An arginine on a surface loop is the landmark of this site on a nucleotidyltransferase family protein from Pseudomonas. It shares its loop with a proline and a glutamate, and the rest of the site includes several aspartates and a helix bearing aromatic side chains. The binder was an antibody Fv.

Target sequence: MNRDRTLNLLEKCKPELGKRFGVVRLALFGSTVRDDARPDSDVDILVAFDGPATSERYFGVQFYLEDLLGSSVDLVTEKALRPELKPFIEAEAMNV

Starting Fv: VH: EVQLVESGGGLVQPGGSLRLSCAASGFTVSNNAMTWVRQAPGKGLEWVSVIYDSGNIYYADSVKGRFTISRHNSKNTLFLQMNSLRAEDTAVYYCARIRRDGSFDVWGQGTTVTVSS VL: DIQMTQSPSSLSASVGDRVTITCRASQSIGAYLNWYQQKPGKAPKLLIFAADILYTGAPSRFSGSGSGTDFTLTISSLQPEDFATYYCQQAYTASTYTFGQGTKLEIK

The two are predicted to dock like this:
């Protein structure tokens, strides 16, 4: 899925993810944001919640986005964003 | 269904070589971080090597210079070339997928390597 | 490298018991710690990631806690199928990965 299509879908769904799961940040990164993803690439998504990243919230968001995008999603919380990777991921991330 | 299947294990003499394969289904190897983890008989898990979707490769010190991780995109397969094998390399070898958060969410069933004279 | 030390190395407990397993890192690793369950003759399974997020499909009696250097895996009410070895794993670095030595849990 190309970058612009993916960003559009994420922007449209963010209000619902906020209401249902407490999402306060939603960002695209990785090969999809660089627009060099292969057709079967996972979609890399960075998320933050207004409270604890419970299993219900985490997997609720992941399954919702997989259904919406028709692709596998690698969902990363800000809390789990590893320090060695953080500067590179934050530099390319596109928030919606 | 996401699945990993290892093969290529066997009995080999010290100083010998062996190539392990890990066939993936339900996802694309080259789009993911992929790893090998080994477990000596009766022992714990030991990380061996990782190849990232970027192509960056890292090894545990115990295998540097002897083992080579690689992948073949059209075969959707991860490989571990093991050279200069030693008795302490005897283990079950697992392949696994690593998520961006560093968790190993999908594992194969393992393939057994025995290094013995 | 970051060393991971689990305690205890083994324990026995009865069905219904609350079980606690600890993992200590040789340096602060934030919340970048995962837990795996391995049954005899089987591959490990991811149980908890990011210190405290239960993996999809894992039983709700498992929970994780901790940050920095000290981490805990808790089973609130032990079941017979929980007989296994449990491993912690640091994910702080992307260039190396380290597992704890394992904790073998036996059911009385």
């Amino acid at each position: 899925m190309n970058r612009d299509r993916t960003l559009n879908l994420l922007e449209k769904c963010k209000p619902e993810l906020g209401k249902r799961f407490g999402v306060v940040r939603l960002a695209l990164f990785g090969s999809t944001v660089r627009d060099d993803a292969r057709p079967d690439s996972d979609v890399d998504i960075l998320v933050a919640f207004d409270g604890p990243a419970t299993s219900e919230r985490y997997f609720g968001v992941q399954f919702y986005l997989e259904d919406l995008l028709g692709s596998s999603v690698d969902l990363v919380t800000e809390k789990a964003l590893r320090p060695e990777l953080k500067p590179f991921i934050e530099a390319e991330a596109m928030n919606v | 269904e996401v699945q990993l299947v290892e093969s290529g294990g066997g009995l080999v003499q010290p100083g010998g070589s062996l190539r392990l394969s890990c066939a993936a289904s339900g996802f694309t190897v080259s789009n993911n971080a992929m790893t090998w983890v080994r477990q000596a008989p009766g022992k714990g898990l030991e990380w061996v090597s990782v190849i990232y979707d970027s192509g960056n490769i890292y090894y545990a010190d115990s295998v540097k210079g002897r083992f080579t991780i690689s992948r073949h995109n059209s075969k959707n397969t991860l490989f571990l070339q093991m050279n200069s094998l030693r008795a302490e390399d005897t283990a079950v070898y697992y392949c696994a997928r690593i998520r961006r958060d560093g968790s190993f969410d999908v594992w194969g069933q393992g393939t057994t390597v025995t290094v013995s004279s | 490298d970051i060393q991971m030390t689990q305690s205890p190395s083994s324990l026995s407990a009865s069905v219904g018991d609350r079980v606690t397993i600890t993992c200590r890192a040789s340096q602060s690793i934030g919340a970048y710690l995962n837990w795996y369950q391995q049954k005899p003759g089987k591959a490990p399974k991811l149980l908890i990631f990011a210190a405290d997020i239960l993996y999809t499909g894992a039983p709700s009696r498992f929970s994780g806690s901790g940050s920095g250097t000290d981490f805990t895996l808790t089973i609130s009410s032990l079941q017979p199928e929980d007989f296994a070895t449990y491993y912690c794993q640091q994910a702080y670095t992307a260039s190396t990965y380290t597992f704890g030595q394992g904790t073998k849990l036996e059911i009385k």

All structures and binding effects described here were predicted by computation, and none was measured in a laboratory. Numbering is sequential along each chain and follows no antibody scheme. Antibody residues are marked VH or VL, and unmarked residues, such as that arginine, R82, belong to the target. Each variant was made from, and compared with, the best design so far, called the template.

## Variant 1: VH G102T

VH G102, in CDR-H3, only grazed R82. Replacing it with threonine made the modelled interface deteriorate sharply, and the starting design remained the template. No reliable binding pose emerged. Glycine fits tight spaces and unusual backbone angles, and a branched side chain may have been incompatible with either.

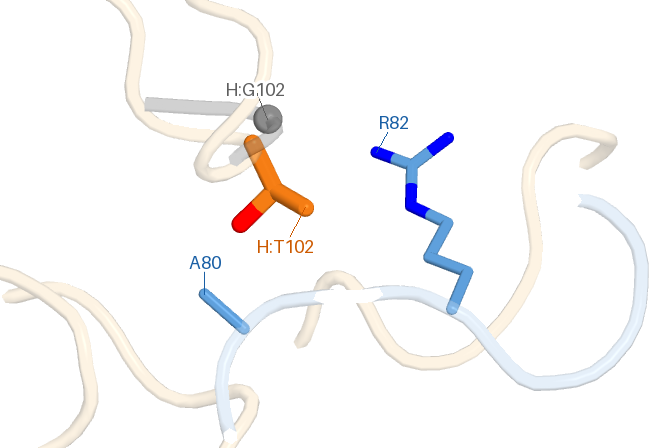
VH G102T is shown near A80 and R82, with the old side chain in gray, the new one in orange and target residues in blue. In every panel, a dashed line is a polar contact in that particular model; the text follows the consensus of the predictions, so the two can differ.

## Variant 2: VH N31W/R99S

VH N31, in CDR-H1, hydrogen-bonded to D40 and S41. VH R99, in CDR-H3, formed a salt bridge with D74 and hydrogen bonds to Y58 and Q62. With both mutated, the modelled interface deteriorated severely, and the pair was dropped. The Fv could not be placed with confidence. Tryptophan may have been too bulky, or serine too short to reach D74, but their effects cannot be separated.

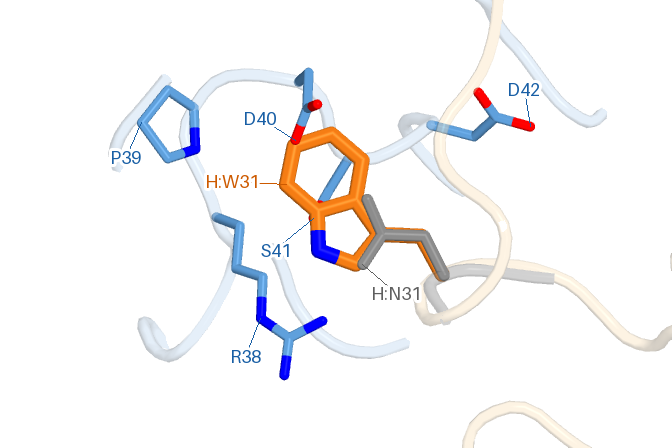
VH N31W, laid onto the template's pose, is shown beside R38, D40, S41 and D42.

## Variant 3: VH R100P

VH R100, in CDR-H3, lay against F29, D44, D74 and V76. Its side chain made a salt bridge with D44, while its backbone hydrogen-bonded to D74 and R82. Proline caused a large deterioration in the modelled interface and was discarded. No trustworthy pose remained. Proline restricts the backbone and has no amide hydrogen to donate, so it probably disturbed how the loop met the target.

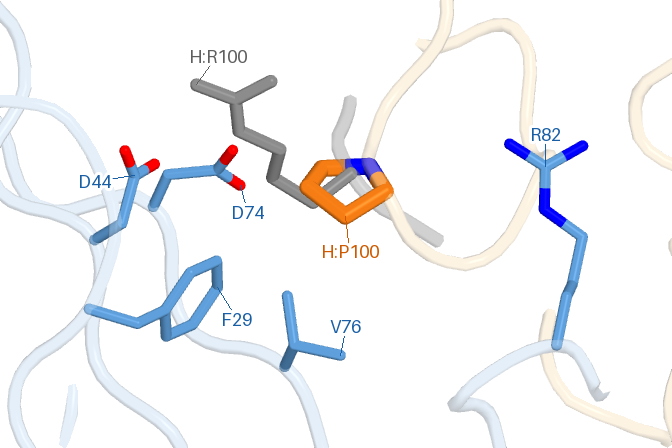
VH R100P is shown among F29, D44, D74, V76 and R82.

## Variant 4: VH Y52G/VL A50R

VH Y52, in CDR-H2, brushed R82, and VL A50, in CDR-L2, had equally faint contact with A80. The modelled interface became far worse when both changed, so the template stood. The pose was too uncertain to interpret. Glycine might have removed support for neighbouring loops, or arginine might have been crowded near K79, another positive residue.

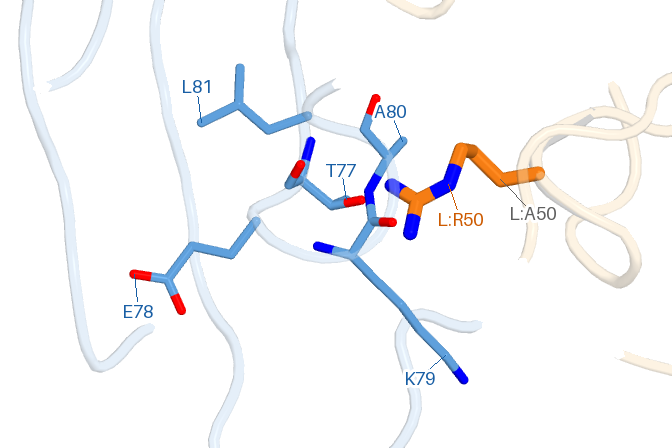
VL A50R, laid onto the template's pose, is shown beside the target stretch from T77 to L81.

## Variant 5: VL Y92A

The ring of VL Y92, in CDR-L3, rested on P83. Trimming it to alanine made the modelled interface deteriorate markedly, and tyrosine was retained. Alanine scarcely reached R82 or P83, and elsewhere VH N31 lost its contacts with S41. Covering the nonpolar ring of P83 probably helped to seat the whole Fv.

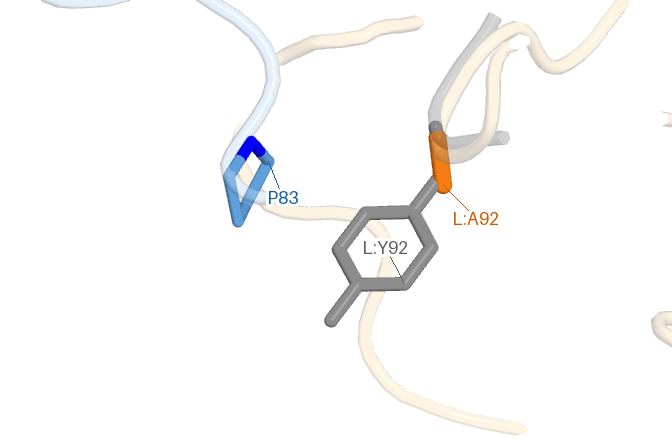
VL Y92A is shown next to P83.

## Variant 6: VH N32H/R99K

VH N32, in CDR-H1, made only marginal contact with D42, while VH R99 engaged D74, Y58 and Q62. The modelled interface improved, and this double mutant became the template.

VH H32 now packed against D42. VH K99 hydrogen-bonded to Y58 and lay against D74, although the salt bridge and the bond to Q62 were gone. Histidine may have filled a gap while lysine preserved a positive charge near the aspartate. Neither mutation was tested alone, so the credit belongs to the pair.

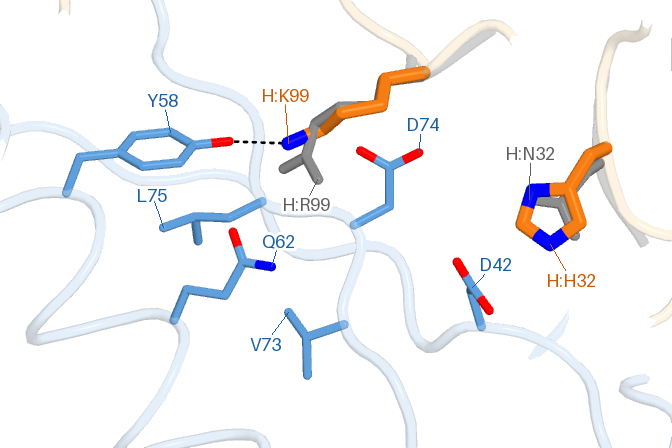
VH N32H/R99K is shown with D42, Y58, Q62 and D74.

## Variant 7: VL Y32M

VL Y32, in CDR-L1, lay along the target loop from K79 to P83 and hydrogen-bonded to the backbone of K79 and L81. Methionine improved the modelled interface and was carried forward.

VL M32 packed against A80, R82 and P83 without those hydrogen bonds, so the contacts alone do not explain the gain. A flexible, nonpolar chain may have followed the loop's contour more easily than a rigid ring.

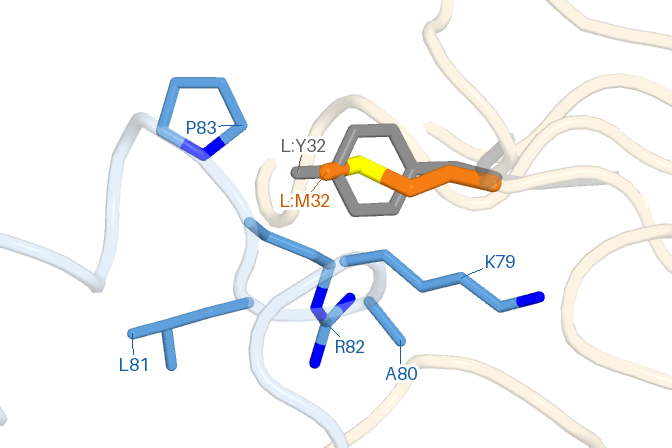
VL Y32M is shown against K79, A80, L81, R82 and P83.

## Variant 8: VL Y92S/Y97L

Within CDR-L3, VL Y92 covered P83 and VL Y97 hydrogen-bonded to R82. A steep deterioration of the modelled interface followed their replacement, and neither mutation was kept.

Both new side chains were left with only glancing contact. VL M32 also came away from P83, and the hydrogen bonds from VH N31 to D40 and from the VH R100 backbone to R82 disappeared. Serine probably shared alanine's lack of reach, so the cost of losing the VL Y97 hydroxyl remains unknown.

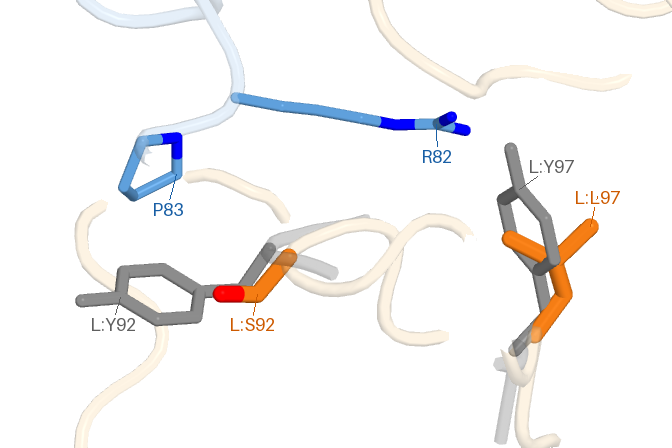
VL Y92S/Y97L is shown with R82 and P83.

## Variant 9: VL A94I

VL A94, in CDR-L3, touched L85 and hydrogen-bonded through its backbone to E84. With isoleucine in its place the modelled interface improved, giving a new template.

VL I94 preserved the backbone bond and packed against R82 and E84 as well as L85. The larger hydrophobic side chain probably filled space between the leucine and the aliphatic stems of the charged residues.

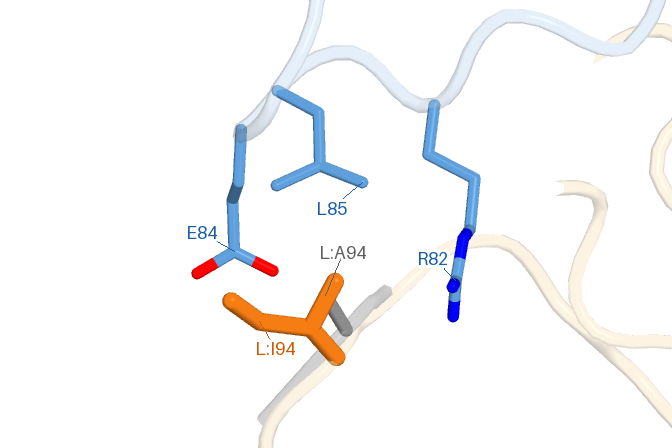
VL A94I is shown with R82, E84 and L85.

## Variant 10: VL Y92K

VL Y92, still resting on P83, was exchanged for lysine. The modelled interface was essentially unchanged, and the template kept its tyrosine. Lysine also packed against P83, presumably through its methylene chain. Set beside alanine and serine, this suggests that reach mattered more here than aromaticity.

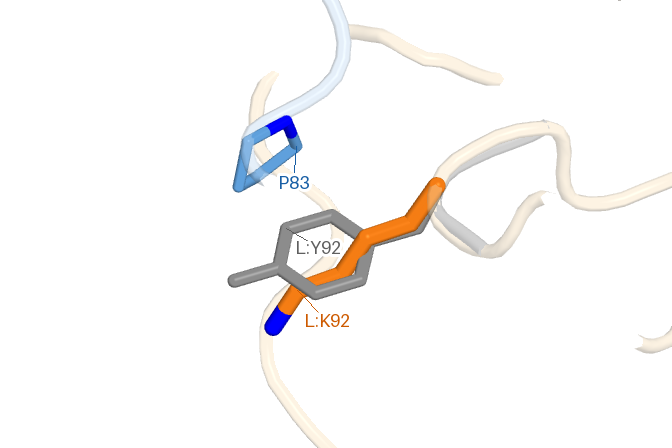
VL Y92K is shown next to P83.

## Variant 11: VL F49M

VL F49, a framework residue, lay against Y58 and F59 on the target helix. Methionine left the modelled interface about where it was and was not adopted. It maintained both contacts, while VL T56 gained contact with F63 and VH N31 lost its bond to the D40 backbone. Either hydrophobic side chain seemed able to cover this aromatic patch.

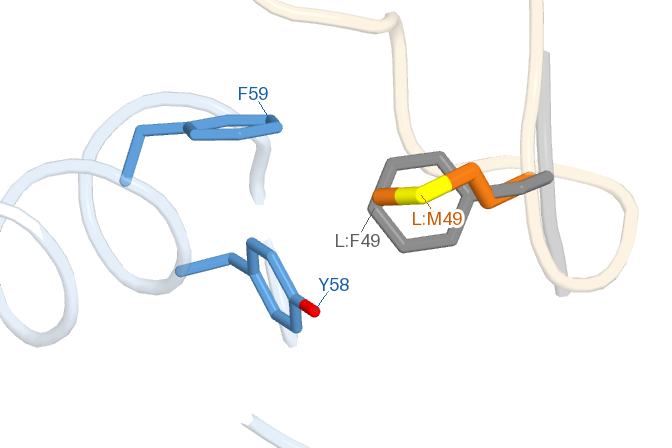
VL F49M is shown against Y58 and F59.

## Variant 12: VH D101W

VH D101, in CDR-H3, sat just within reach of Y58, V76, A80 and R82. The modelled interface deteriorated greatly with tryptophan, which was rejected.

VH W101 packed against Y58, but VH K99 and the VH R100 backbone lost their contacts with D74, and VH N31 lost a hydrogen bond to D40. The bulky ring probably displaced CDR-H3, and removing a negative charge near R82 may have added to the cost.

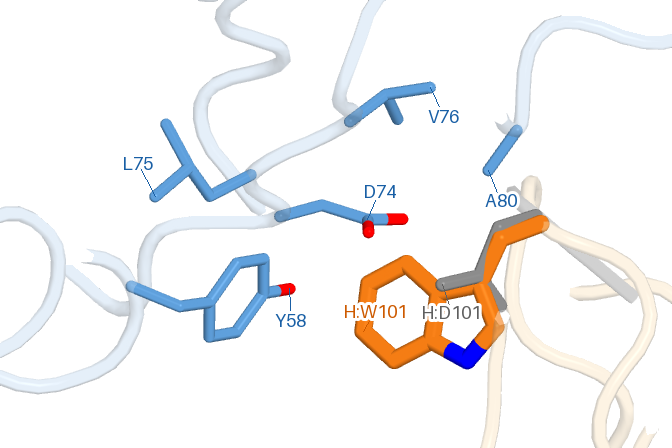
VH D101W is shown among Y58, D74, L75, V76 and A80.

## Variant 13: VL Y55W

VL Y55, in CDR-L2, leaned on F59. Enlarging it to tryptophan made no appreciable difference to the modelled interface, and the template stayed the same. VL W55 also leaned on F59 and found no new partner, suggesting that the extra ring surface went unused.

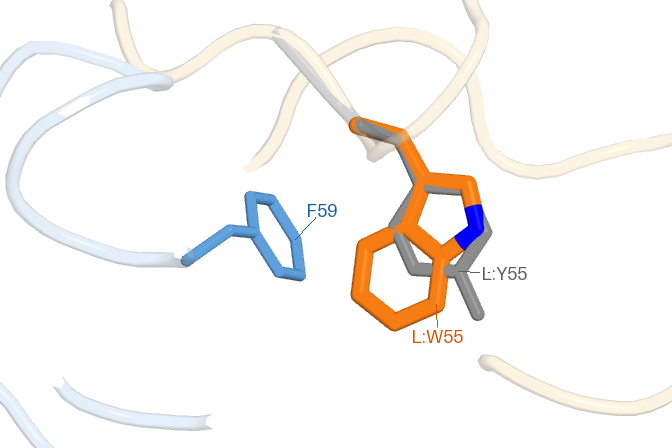
VL Y55W is shown beside F59.

## Variant 14: VH R100L

In this template, VH R100 packed against D44, D74 and V76, with its salt bridge to D44 and backbone bonds to D74 and R82 intact. On mutation to leucine the modelled interface held steady, so arginine remained.

VH L100 packed against F29, D44 and D74 and kept the backbone bond to R82. The salt bridge and the backbone bond to D74 were lost, as was VH K99's contact with D74. Hydrophobic packing may have compensated. The earlier trouble with proline therefore probably arose from backbone geometry more than from lost charge.

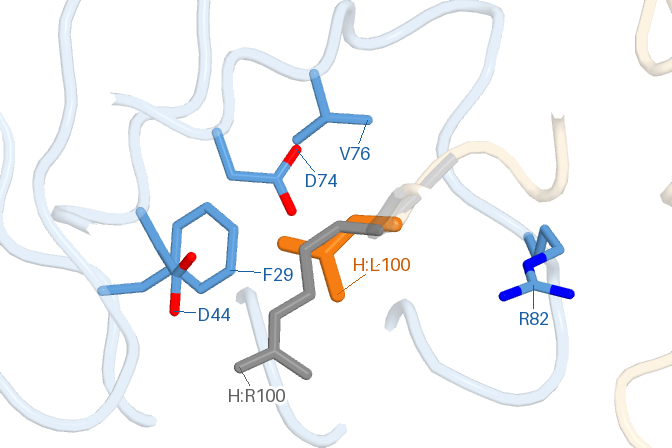
VH R100L is shown among F29, D44, D74, V76 and R82.

## Variant 15: VH K99Y

By this stage VH K99 simply lay against D74. Tyrosine brought a pronounced deterioration of the modelled interface and was set aside.

Yet VH Y99 hydrogen-bonded to Y58, Q62 and the L75 backbone, and packed against D74 and L75. The VH R100 backbone lost its bond to D74, but that had been tolerated in the previous variant, so the contacts explain little. This position may prefer a long, flexible, positive side chain near the aspartate.

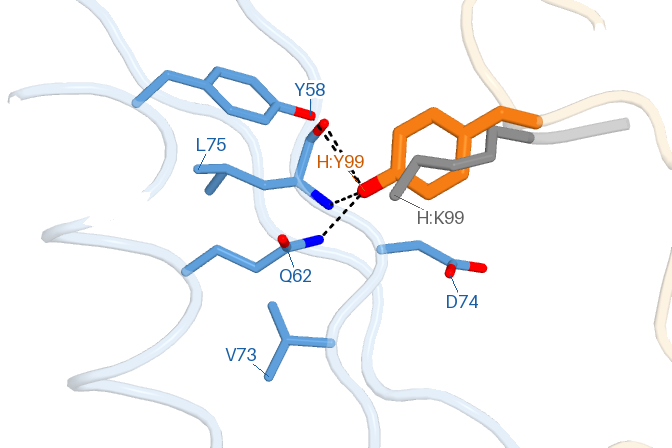
VH K99Y is shown with Y58, Q62, V73, D74 and L75.

## Variant 16: VL I94E/S95Y

VL I94 packed against R82, E84 and L85 and made a backbone bond to E84, which its neighbour VL S95 only skimmed. Together the mutations made the modelled interface deteriorate substantially, and both were abandoned.

VL Y95 packed against E84. VL E94 still touched L85, but lost the backbone bond and put a negative charge close to E84. Repulsion is a plausible cause, although the tyrosine could have contributed.

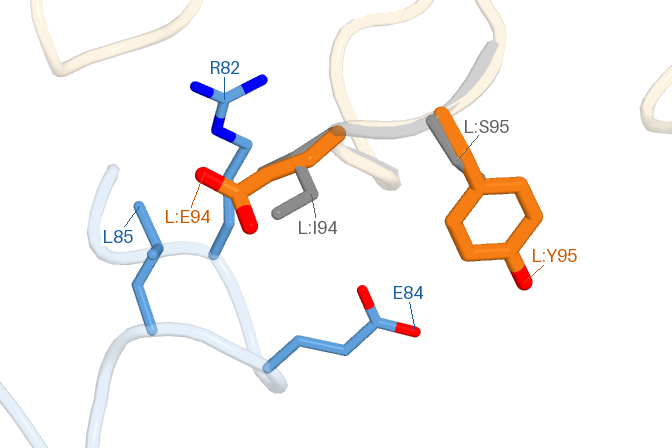
VL I94E/S95Y is shown with R82, E84 and L85.

## Variant 17: VH N31L/VL Y55F

VH N31 hydrogen-bonded to the side chain and backbone of D40, and VL Y55 rested on F59. The modelled interface neither improved nor deteriorated noticeably, leaving the template in place. VH L31 packed against R38 and D40, and VL F55 stayed on F59. Unless opposing effects cancelled, neither the asparagine's hydrogen bonds nor the tyrosine's hydroxyl was essential.

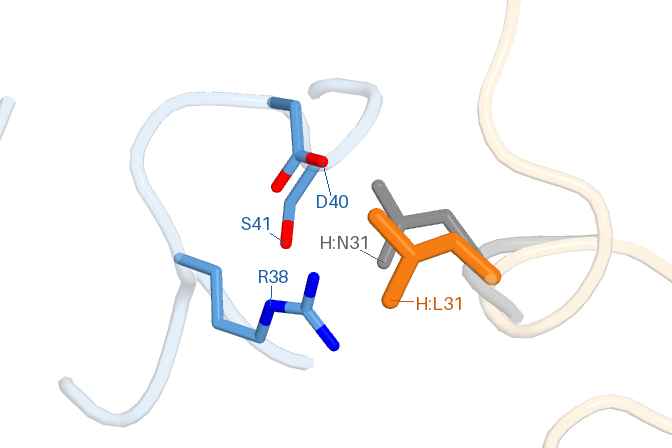
VH N31L is shown beside R38, D40 and S41.

## Variant 18: VL I53F/T93W

VL I53, in CDR-L2, sat against A53 and Y58, while VL T93, in CDR-L3, had only slight contact with R82 and E84. Introducing both aromatics made the modelled interface deteriorate heavily, and they were not retained.

VL F53 kept its partners and reached K79, and VL W93 packed against E84, but VL Y55 lost contact with F59. The added bulk may have shifted VL on the target, though which mutation was responsible is unresolved.

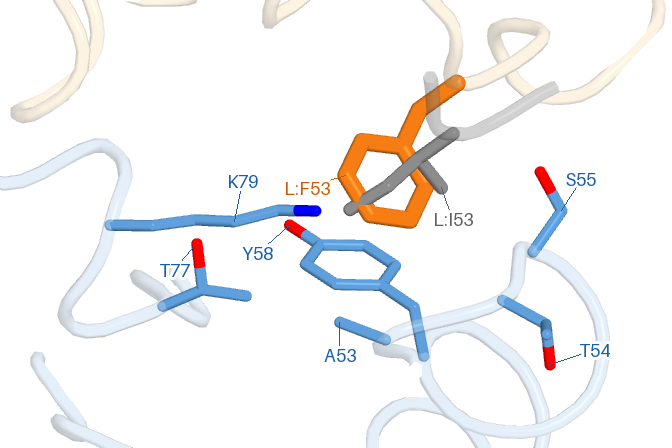
VL I53F is shown with A53, S55, Y58, T77 and K79.

## What the target asks of a binder

The best design overall was variant 9, which carried VH N32H/R99K and VL Y32M/A94I. Its modelled interface was much improved over the start and was predicted with confidence.

Final Fv: VH: EVQLVESGGGLVQPGGSLRLSCAASGFTVSNHAMTWVRQAPGKGLEWVSVIYDSGNIYYADSVKGRFTISRHNSKNTLFLQMNSLRAEDTAVYYCARIKRDGSFDVWGQGTTVTVSS VL: DIQMTQSPSSLSASVGDRVTITCRASQSIGAMLNWYQQKPGKAPKLLIFAADILYTGAPSRFSGSGSGTDFTLTISSLQPEDFATYYCQQAYTISTYTFGQGTKLEIK

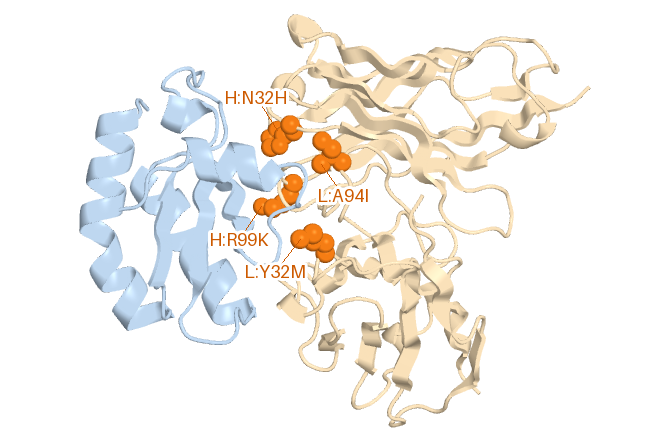
The final complex is shown with the target in pale blue, the Fv in pale orange and the mutated side chains as orange spheres.

Around the R82 loop, the predictions favored close nonpolar packing: methionine at VL 32, isoleucine at VL 94, and a side chain at VL 92 long enough to cover P83, such as tyrosine or lysine. VL Y97 supplied a hydrogen bond to R82. On the helix bearing Y58 and F59, phenylalanine or methionine served at VL 49, and each aromatic tried at VL 55 was accommodated, with VL I53 alongside.

Toward the aspartates, the predictions favored lysine at VH 99 together with histidine at VH 32. VH 100 accepted arginine or leucine, both of which preserved the backbone bond to R82. VH T28 and VH N31 bonded to D40, although the latter appeared replaceable.

The predictions argued against proline at VH 100, tyrosine at VH 99, short side chains at VL 92, and added bulk at VH D101 or VH G102, even though these last two made little contact. Less certainly, because the mutations came in pairs, they disfavored a negative charge facing E84 and large aromatics at VL 53 and VL 93 together.